# Mutating a minibinder against a Mytilus C1q domain-containing protein

The target is a C1q domain-containing protein from Mytilus.

Target sequence: MDSEYINKLAEVKEKTEESIANLQKSKVILDDLTNHRKRVAFHTRLTQHVTLGSSQTVIFDDVITNIGNAYDHLTGLFTAPYDGVYFFASSFLKPGDGPSLHLEMMKNGASISKGHAAAGNNASAIVSLKLGDVIKIRHFEGTSTALKVNHRGTLTTEGSNEYSSLPDD

Starting binder: MEKMTREEFEKQISELQKEFAKAKKDGDLDKAREVFYQMEDLAETFKAQNPDEEFDFSKLPANTI

The two are predicted to dock like this:
């Protein structure tokens, strides 16, 4: 048996094993990047005082963060891009002489949290959402009066995919 | 006075959705938001007149009818 031939086979084997190891590392990185794409988060603000009629949605027009692109700054709607558990938080201030704030968080058509009206208020909810479920903040009022919301009002979320898992070894 | 039929509601909402899409394409964001509020007002009117109808108004810009 030619010893140069045996040495060449060993060299090819070593290169092959190295290539397999590199592919396995690349697979781990790709799996991590794929799971990262399922993250959803947004942080929004109002750029000015807004005036709302009865049942109108607060449209947060200043989008600071919109990971997953699930928040629409033209409608004020968050649409869940996948099944998951989501945390929502909102903060509002009443403008000086404006009427009391009456705002509620809606899921599809049901109120899931109501904001208090005094001077500033927070509302939060932890909700299980399915793909396509919609979250919004809307004016809730027993009388048809315009509501002014301070330009420092905010809406934020962070969601996790129900199907997320640790990478396999 | 008269109840809006589901067919009339769907026709009117479809025209508003086209108007919304046009304003968005034209970059007229204030107009787009105004049209969205018109859709919300129409949906609330239909819901008040037709409490037995079940559908999700919160998806109006995404063709929820």
């Amino acid at each position: 048996m030619d010893s140069e031939y045996i040495n060449k086979l060993a060299e090819v084997k070593e290169k092959t094993e190295e290539s397999i190891a590199n592919l396995q590392k690349s697979k781990v990185i790709l799996d991590d990047l794929t799971n990262h794409r399922k993250r959803v988060a947004f942080h929004t603000r109002l750029t000015q005082h807004v005036t709302l009629g009865s049942s109108q949605t607060v449209i947060f027009d200043d989008v600071i963060t919109n990971i997953g692109n699930a928040y629409d700054h033209l409608t004020g709607l968050f649409t869940a891009p996948y099944d998951g558990v989501y945390f929502f938080a909102s903060s509002f201030l009443k403008p000086g002489d404006g009427p009391s704030l009456h705002l509620e968080m809606m899921k599809n058509g049901a109120s899931i949290s109501k904001g208090h009206a005094a001077a500033g208020n927070n509302a939060s909810a932890i909700v299980s959402l399915k793909l396509g479920d919609v979250i919004k903040i809307r004016h809730f009022e027993g009388t048809s009066t315009a509501l002014k919301v301070n330009h420092r009002g905010t809406l934020t979320t962070e969601g996790s995919n129900e199907y997320s898992s640790l990478p396999d070894d | 006075m008269e109840k809006m039929t589901r067919e009339e509601f769907e026709k009117q909402i479809s025209e508003l959705q086209k108007e919304f899409a046009k304003a968005k394409k034209d970059g007229d964001l204030d107009k787009a938001r105004e049209v969205f509020y018109q859709m919300e007002d129409l949906a609330e009117t239909f819901k008040a007149q037709n409490p037995d109808e079940e559908f999700d108004f919160s998806k109006l810009p995404a063709n929820t009818i």

Every structure and effect on binding here is a model's prediction, plausible perhaps, but never measured.

## Step 1

The binder takes A to V at position 32, R to K at 33 and K to T at 59. A32 touches target L74, R33 lies against target I59 and L74 and hydrogen-bonds to H73, and K59 meets target V134.

Computed binding goes down, and the variant cannot be placed reliably. Lysine may be a poor substitute for arginine's longer, branched hydrogen-bonding group, though any of the mutations could contribute.

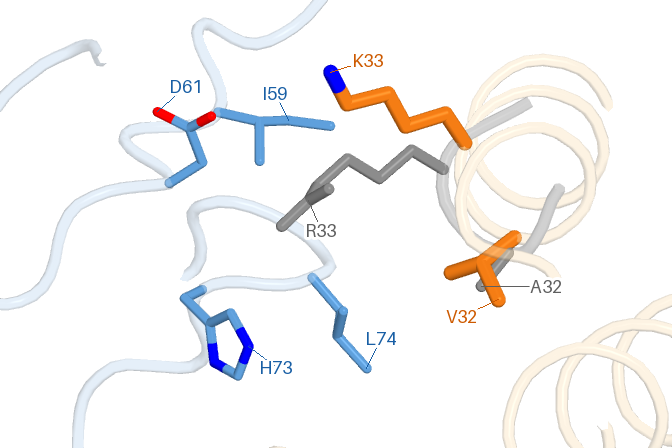
R to K at 33 and A to V at 32, with old side chains gray, new ones orange, and target I59, D61, H73 and L74 blue. Here and below, any dashes link polar atoms that lie close in one sampled model; some don't hold up in repeat predictions, and the text doesn't count them.

## Step 2

The mutations are F to N at position 36 and E to A at 40. F36 rests on target I59 and T75, while E40 hydrogen-bonds to target T57 and forms a salt bridge with K136.

Predicted binding is greatly reduced, with no dependable pose. Losing the ring, the carboxylate or both could explain it.

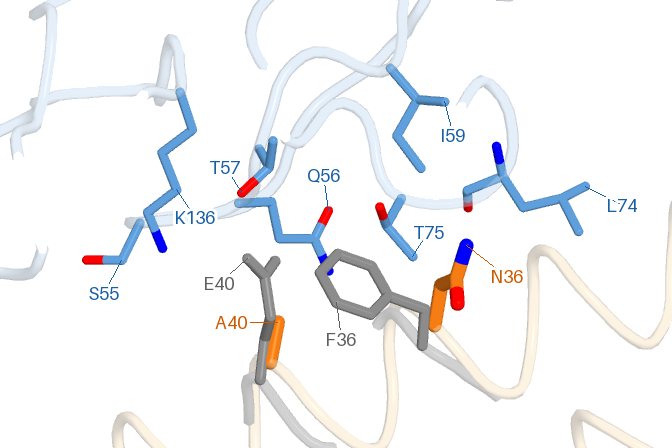
F to N at 36 and E to A at 40, overlaid on the earlier pose near target T57, I59, T75 and K136.

## Step 3

F to L at position 36, alone, replaces the ring lying on target I59 and T75.

The variant ranks far lower, and its placement is uncertain. Leucine is also hydrophobic, so this site probably needs phenylalanine's size or flat face.

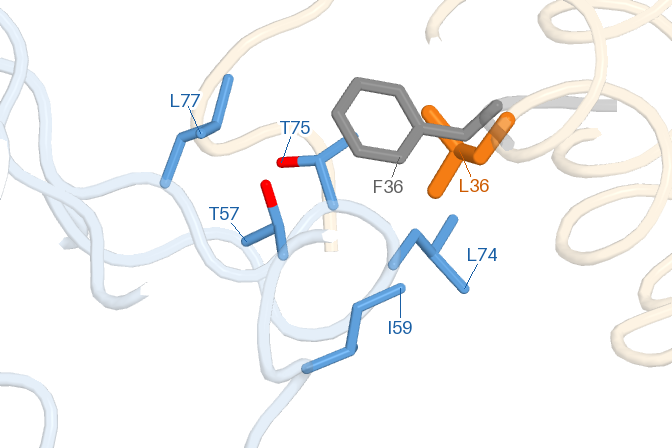
F to L at 36, overlaid on the earlier pose near target I59 and T75.

## Step 4

This step combines L to M at position 29, E to T at 40 and S to N at 58. L29 touches target L74, E40 bonds to target T57 and K136, and S58 meets target N108 and V134.

Computed binding drops steeply, and no clear pose emerges. Short, uncharged threonine cannot keep the salt bridge, which makes it a suspect.

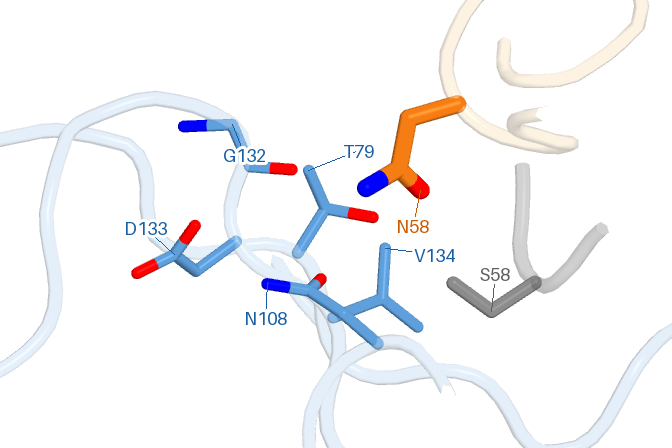
S to N at 58, overlaid on the earlier pose near target N108 and V134.

## Step 5

R to E at position 33 comes with S to A at 58. The arginine contacts target I59, H73 and L74, and the serine target N108 and V134.

This is expected to be a much weaker binder, and its position is unresolved. Reversing the charge near target D61 may cause repulsion, although that mutation is not isolated.

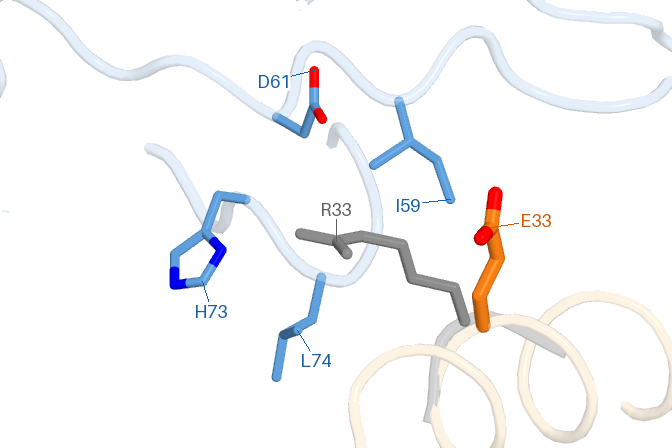
R to E at 33, overlaid on the earlier pose near target I59, D61, H73 and L74.

## Step 6

Helix 2 receives E to Y at position 40 and E to D at 44. E40 bonds to target T57 and K136, whereas E44 only grazes target S55.

The design ranks far worse and has no trustworthy pose. With so little contact at 44, the likelier cause is a bulky neutral ring replacing the carboxylate at 40.

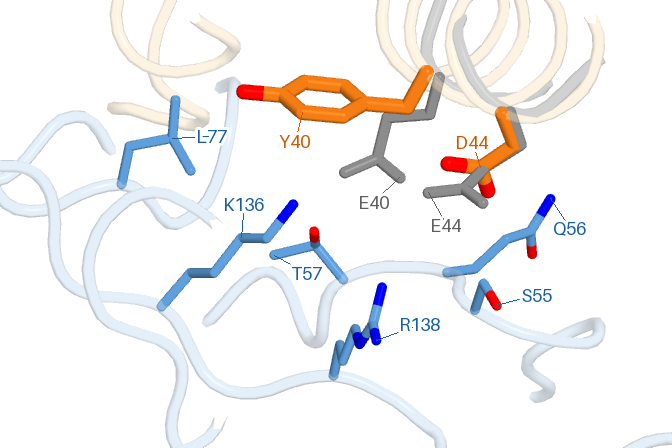
E to Y at 40 and E to D at 44, overlaid on the earlier pose near target S55, T57 and K136.

## Step 7

In helix 1, F to L at position 20 changes a residue packed against target L74 and T75.

Predicted binding is reduced. L20 merely brushes T75, and although binder K24 gains a salt bridge to target D72, binder R33 loses its hold on target H73 and L74. The ring may help seat the neighboring helix.

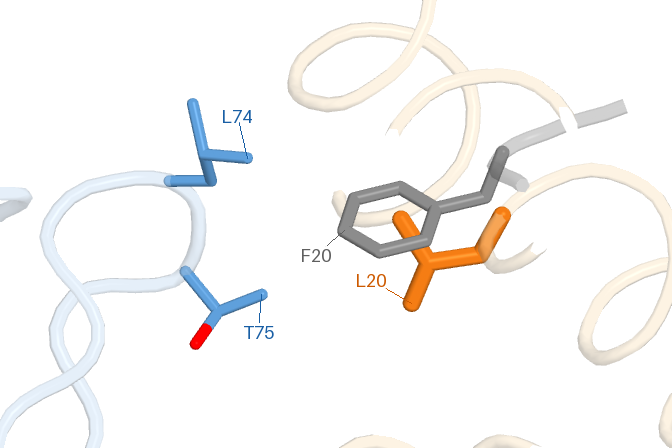
F to L at 20, beside target L74 and T75.

## Step 8

The mutations are A to L at position 32, R to L at 33 and E to A at 40. A32 touches target L74, R33 target I59, H73 and L74, and E40 target T57 and K136.

Computed binding goes down sharply, leaving no reliable pose. Added hydrophobic surface apparently cannot replace these polar bonds, and crowding at 32 is also possible.

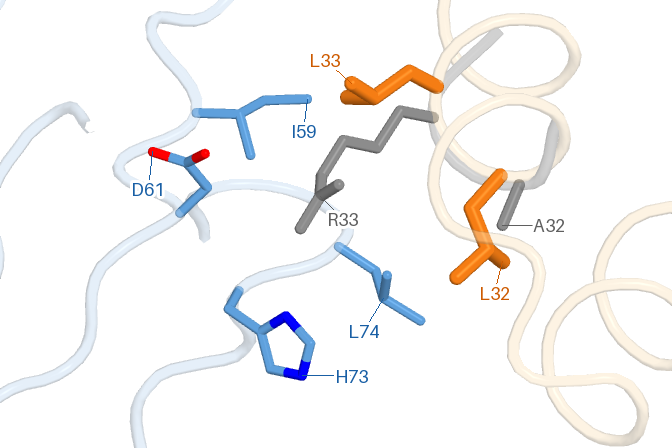
R to L at 33 and A to L at 32, overlaid on the earlier pose near target I59, H73 and L74.

## Step 9

The starting design, still the running best, takes L to D at position 29 and E to N at 44. L29 leans on target L74, and E44 skims target S55.

Predicted binding is improved, and both mutations carry forward. D29 and N44 touch the same residues as before, so the contacts do not explain the gain.

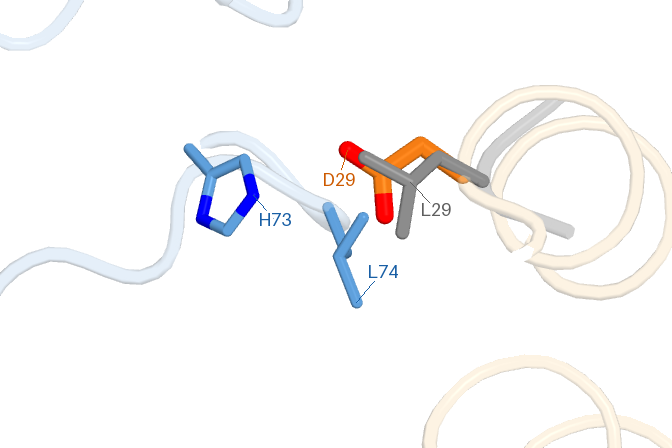
L to D at 29, beside target H73 and L74.

## Step 10

Helix 2 takes R to F at position 33, Y to S at 37 and D to L at 41. R33 contacts target I59, L74 and the H73 backbone. Y37 covers target Q56 and I59 and hydrogen-bonds to the T57 backbone, while D41 scarcely reaches Q56.

The variant ranks far below the running best and cannot be placed with confidence. Losing hydrogen bonds and packing around I59 is a plausible cause.

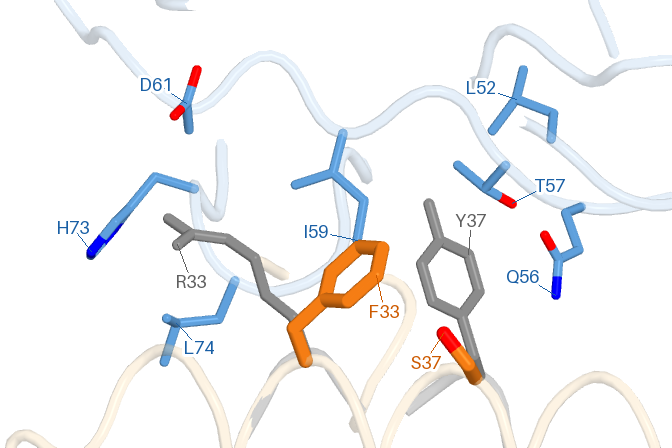
R to F at 33 and Y to S at 37, overlaid on the earlier pose near target Q56, T57, I59 and H73.

## Step 11

This step makes D to E at position 30, Y to W at 37 and S to D at 58. D30 has no lasting target contact, Y37 engages target Q56, T57 and I59, and S58 touches target N108.

Predicted binding is essentially unchanged, so none is kept. W37 retains tyrosine's contacts and adds target L52, while D58 meets target V134 and forms a salt bridge with K136. Other contacts appear along helix 2, but binder P61 leaves target L77. Gains and losses may cancel.

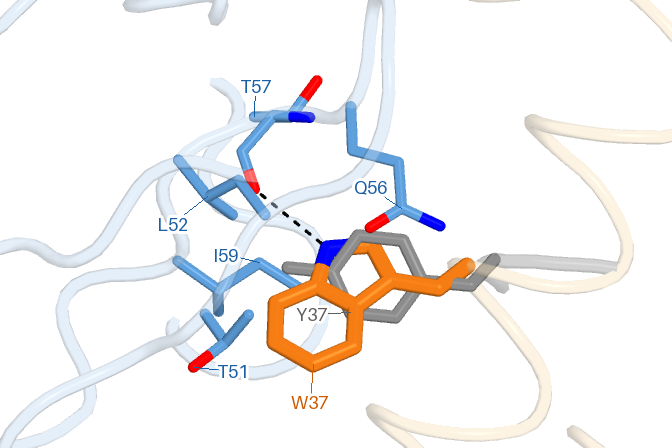
Y to W at 37, beside target L52, Q56, T57 and I59.

## Step 12

The mutations are F to M at position 20, E to T at 40 and S to I at 58. F20 sits on target L74 and T75, E40 bonds to target T57 and K136, and S58 meets target N108.

A far weaker binder is expected, with no settled pose. As in step 4, suspicion falls on the lost carboxylate, though removing the F20 ring may add to it.

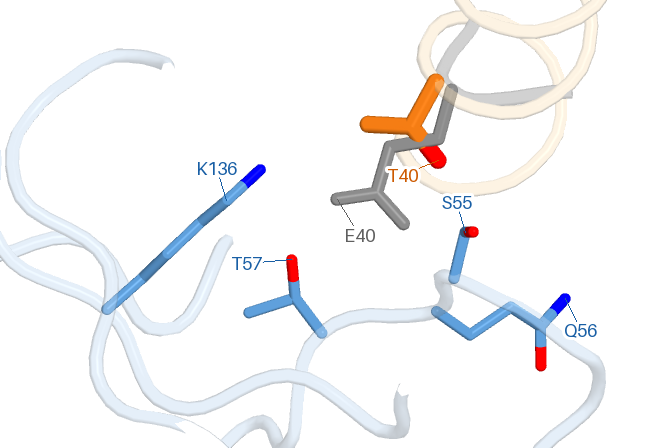
E to T at 40, overlaid on the earlier pose near target T57 and K136.

## Step 13

Y to F at position 37 accompanies D to K at 41. Y37 packs against target Q56 and I59 and bonds to the T57 backbone, and D41 lightly touches Q56.

The design ranks lower. F37 keeps only Q56 and K41 makes no stable contact, although binder E40 gains packing against Q56 and T57. The missing hydroxyl probably matters, since tryptophan, which can also donate a hydrogen bond, keeps the T57 link in step 11.

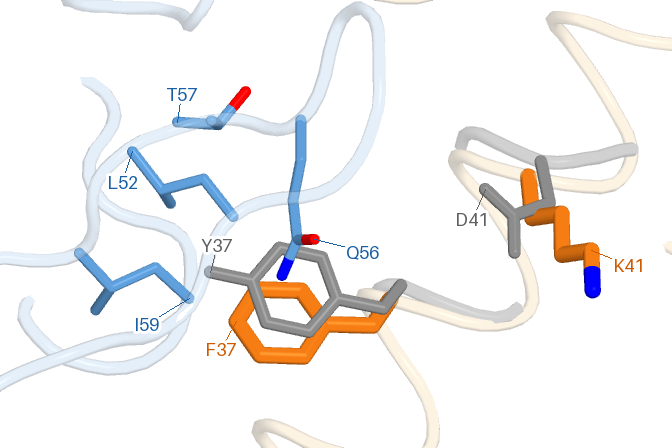
Y to F at 37 and D to K at 41, beside target Q56, T57 and I59.

## Step 14

In helix 3, P to M at position 61 replaces a residue resting on target L77.

Computed binding goes up, making this the running best. M61 only grazes target T75 and L77. Elsewhere, binder E40 gains packing on target Q56, binder N44 bonds to the target S55 backbone, and binder S58 trades target N108 for a hydrogen bond to K136. Removing proline's backbone constraint may let the helices settle differently.

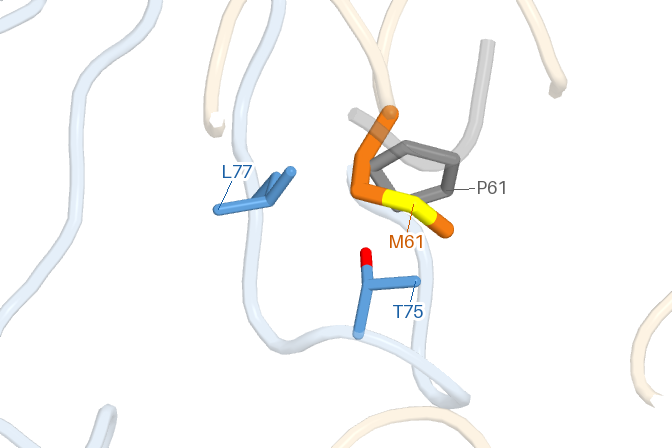
P to M at 61, beside target T75 and L77.

## Step 15

D to N at position 56 neutralizes a binder loop residue in faint contact with target N108 and G109.

The ranking is about the same, and the running best stands. N56 packs against N108, but this contact seems to add little.

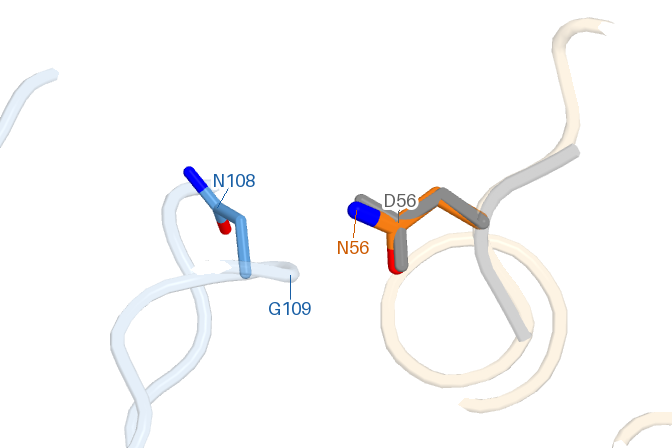
D to N at 56, beside target N108 and G109.

## Step 16

The mutations are E to P at position 2, V to I at 35 and S to D at 58. Neither E2 nor V35 consistently touches the target, while S58 meets target V134 and hydrogen-bonds to K136.

Predicted binding is improved, and all three are kept. D58 lies against V134 and K136 and forms a salt bridge with the latter. Binder K59 exchanges its salt bridge to target D133 for packing on V134. The new charge pair may help, but it also appears in step 11 without a net gain, so the other mutations may matter too.

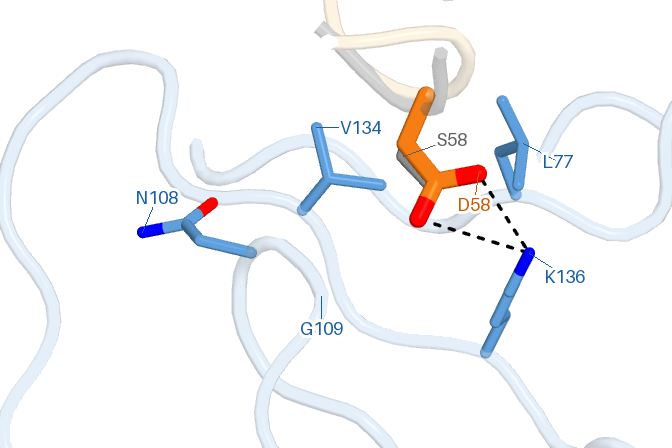
S to D at 58, beside target N108, V134 and K136.

## The final design

The overall best comes from step 16: MPKMTREEFEKQISELQKEFAKAKKDGDDDKAREIFYQMEDLANTFKAQNPDEEFDFDKLMANTI

It carries P2, D29, I35, N44, D58 and M61, ranks far higher than the start, and has a confidently predicted interface.

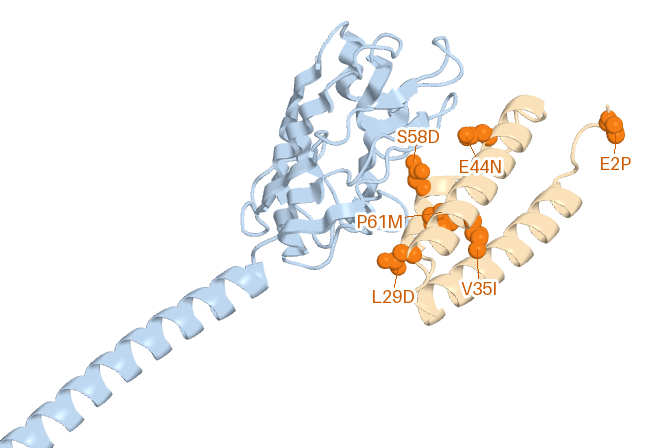
The final complex, with the target pale blue, the binder pale orange and side chains that differ from the start as orange spheres.

## What this target wants

The predictions favor keeping the core of binder helix 2. Position 36 wants phenylalanine over target I59 and T75, where even leucine falls well short. Position 40 favors glutamate linking target T57 and K136, and position 33 favors arginine reaching the target H73 backbone. Every variant replacing either ranks lower, though always with other mutations present. Position 37 appears to suit an aromatic hydrogen-bond donor, tyrosine or tryptophan.

Around this core, the predictions favor binder F20 against target L74, and methionine over proline at 61. Aspartate at 58, facing target K136, and binder D29 and N44 are supported only in combinations. The changes to avoid are shrinking the rings at 20 and 36, replacing R33 or E40, and removing the donor at 37.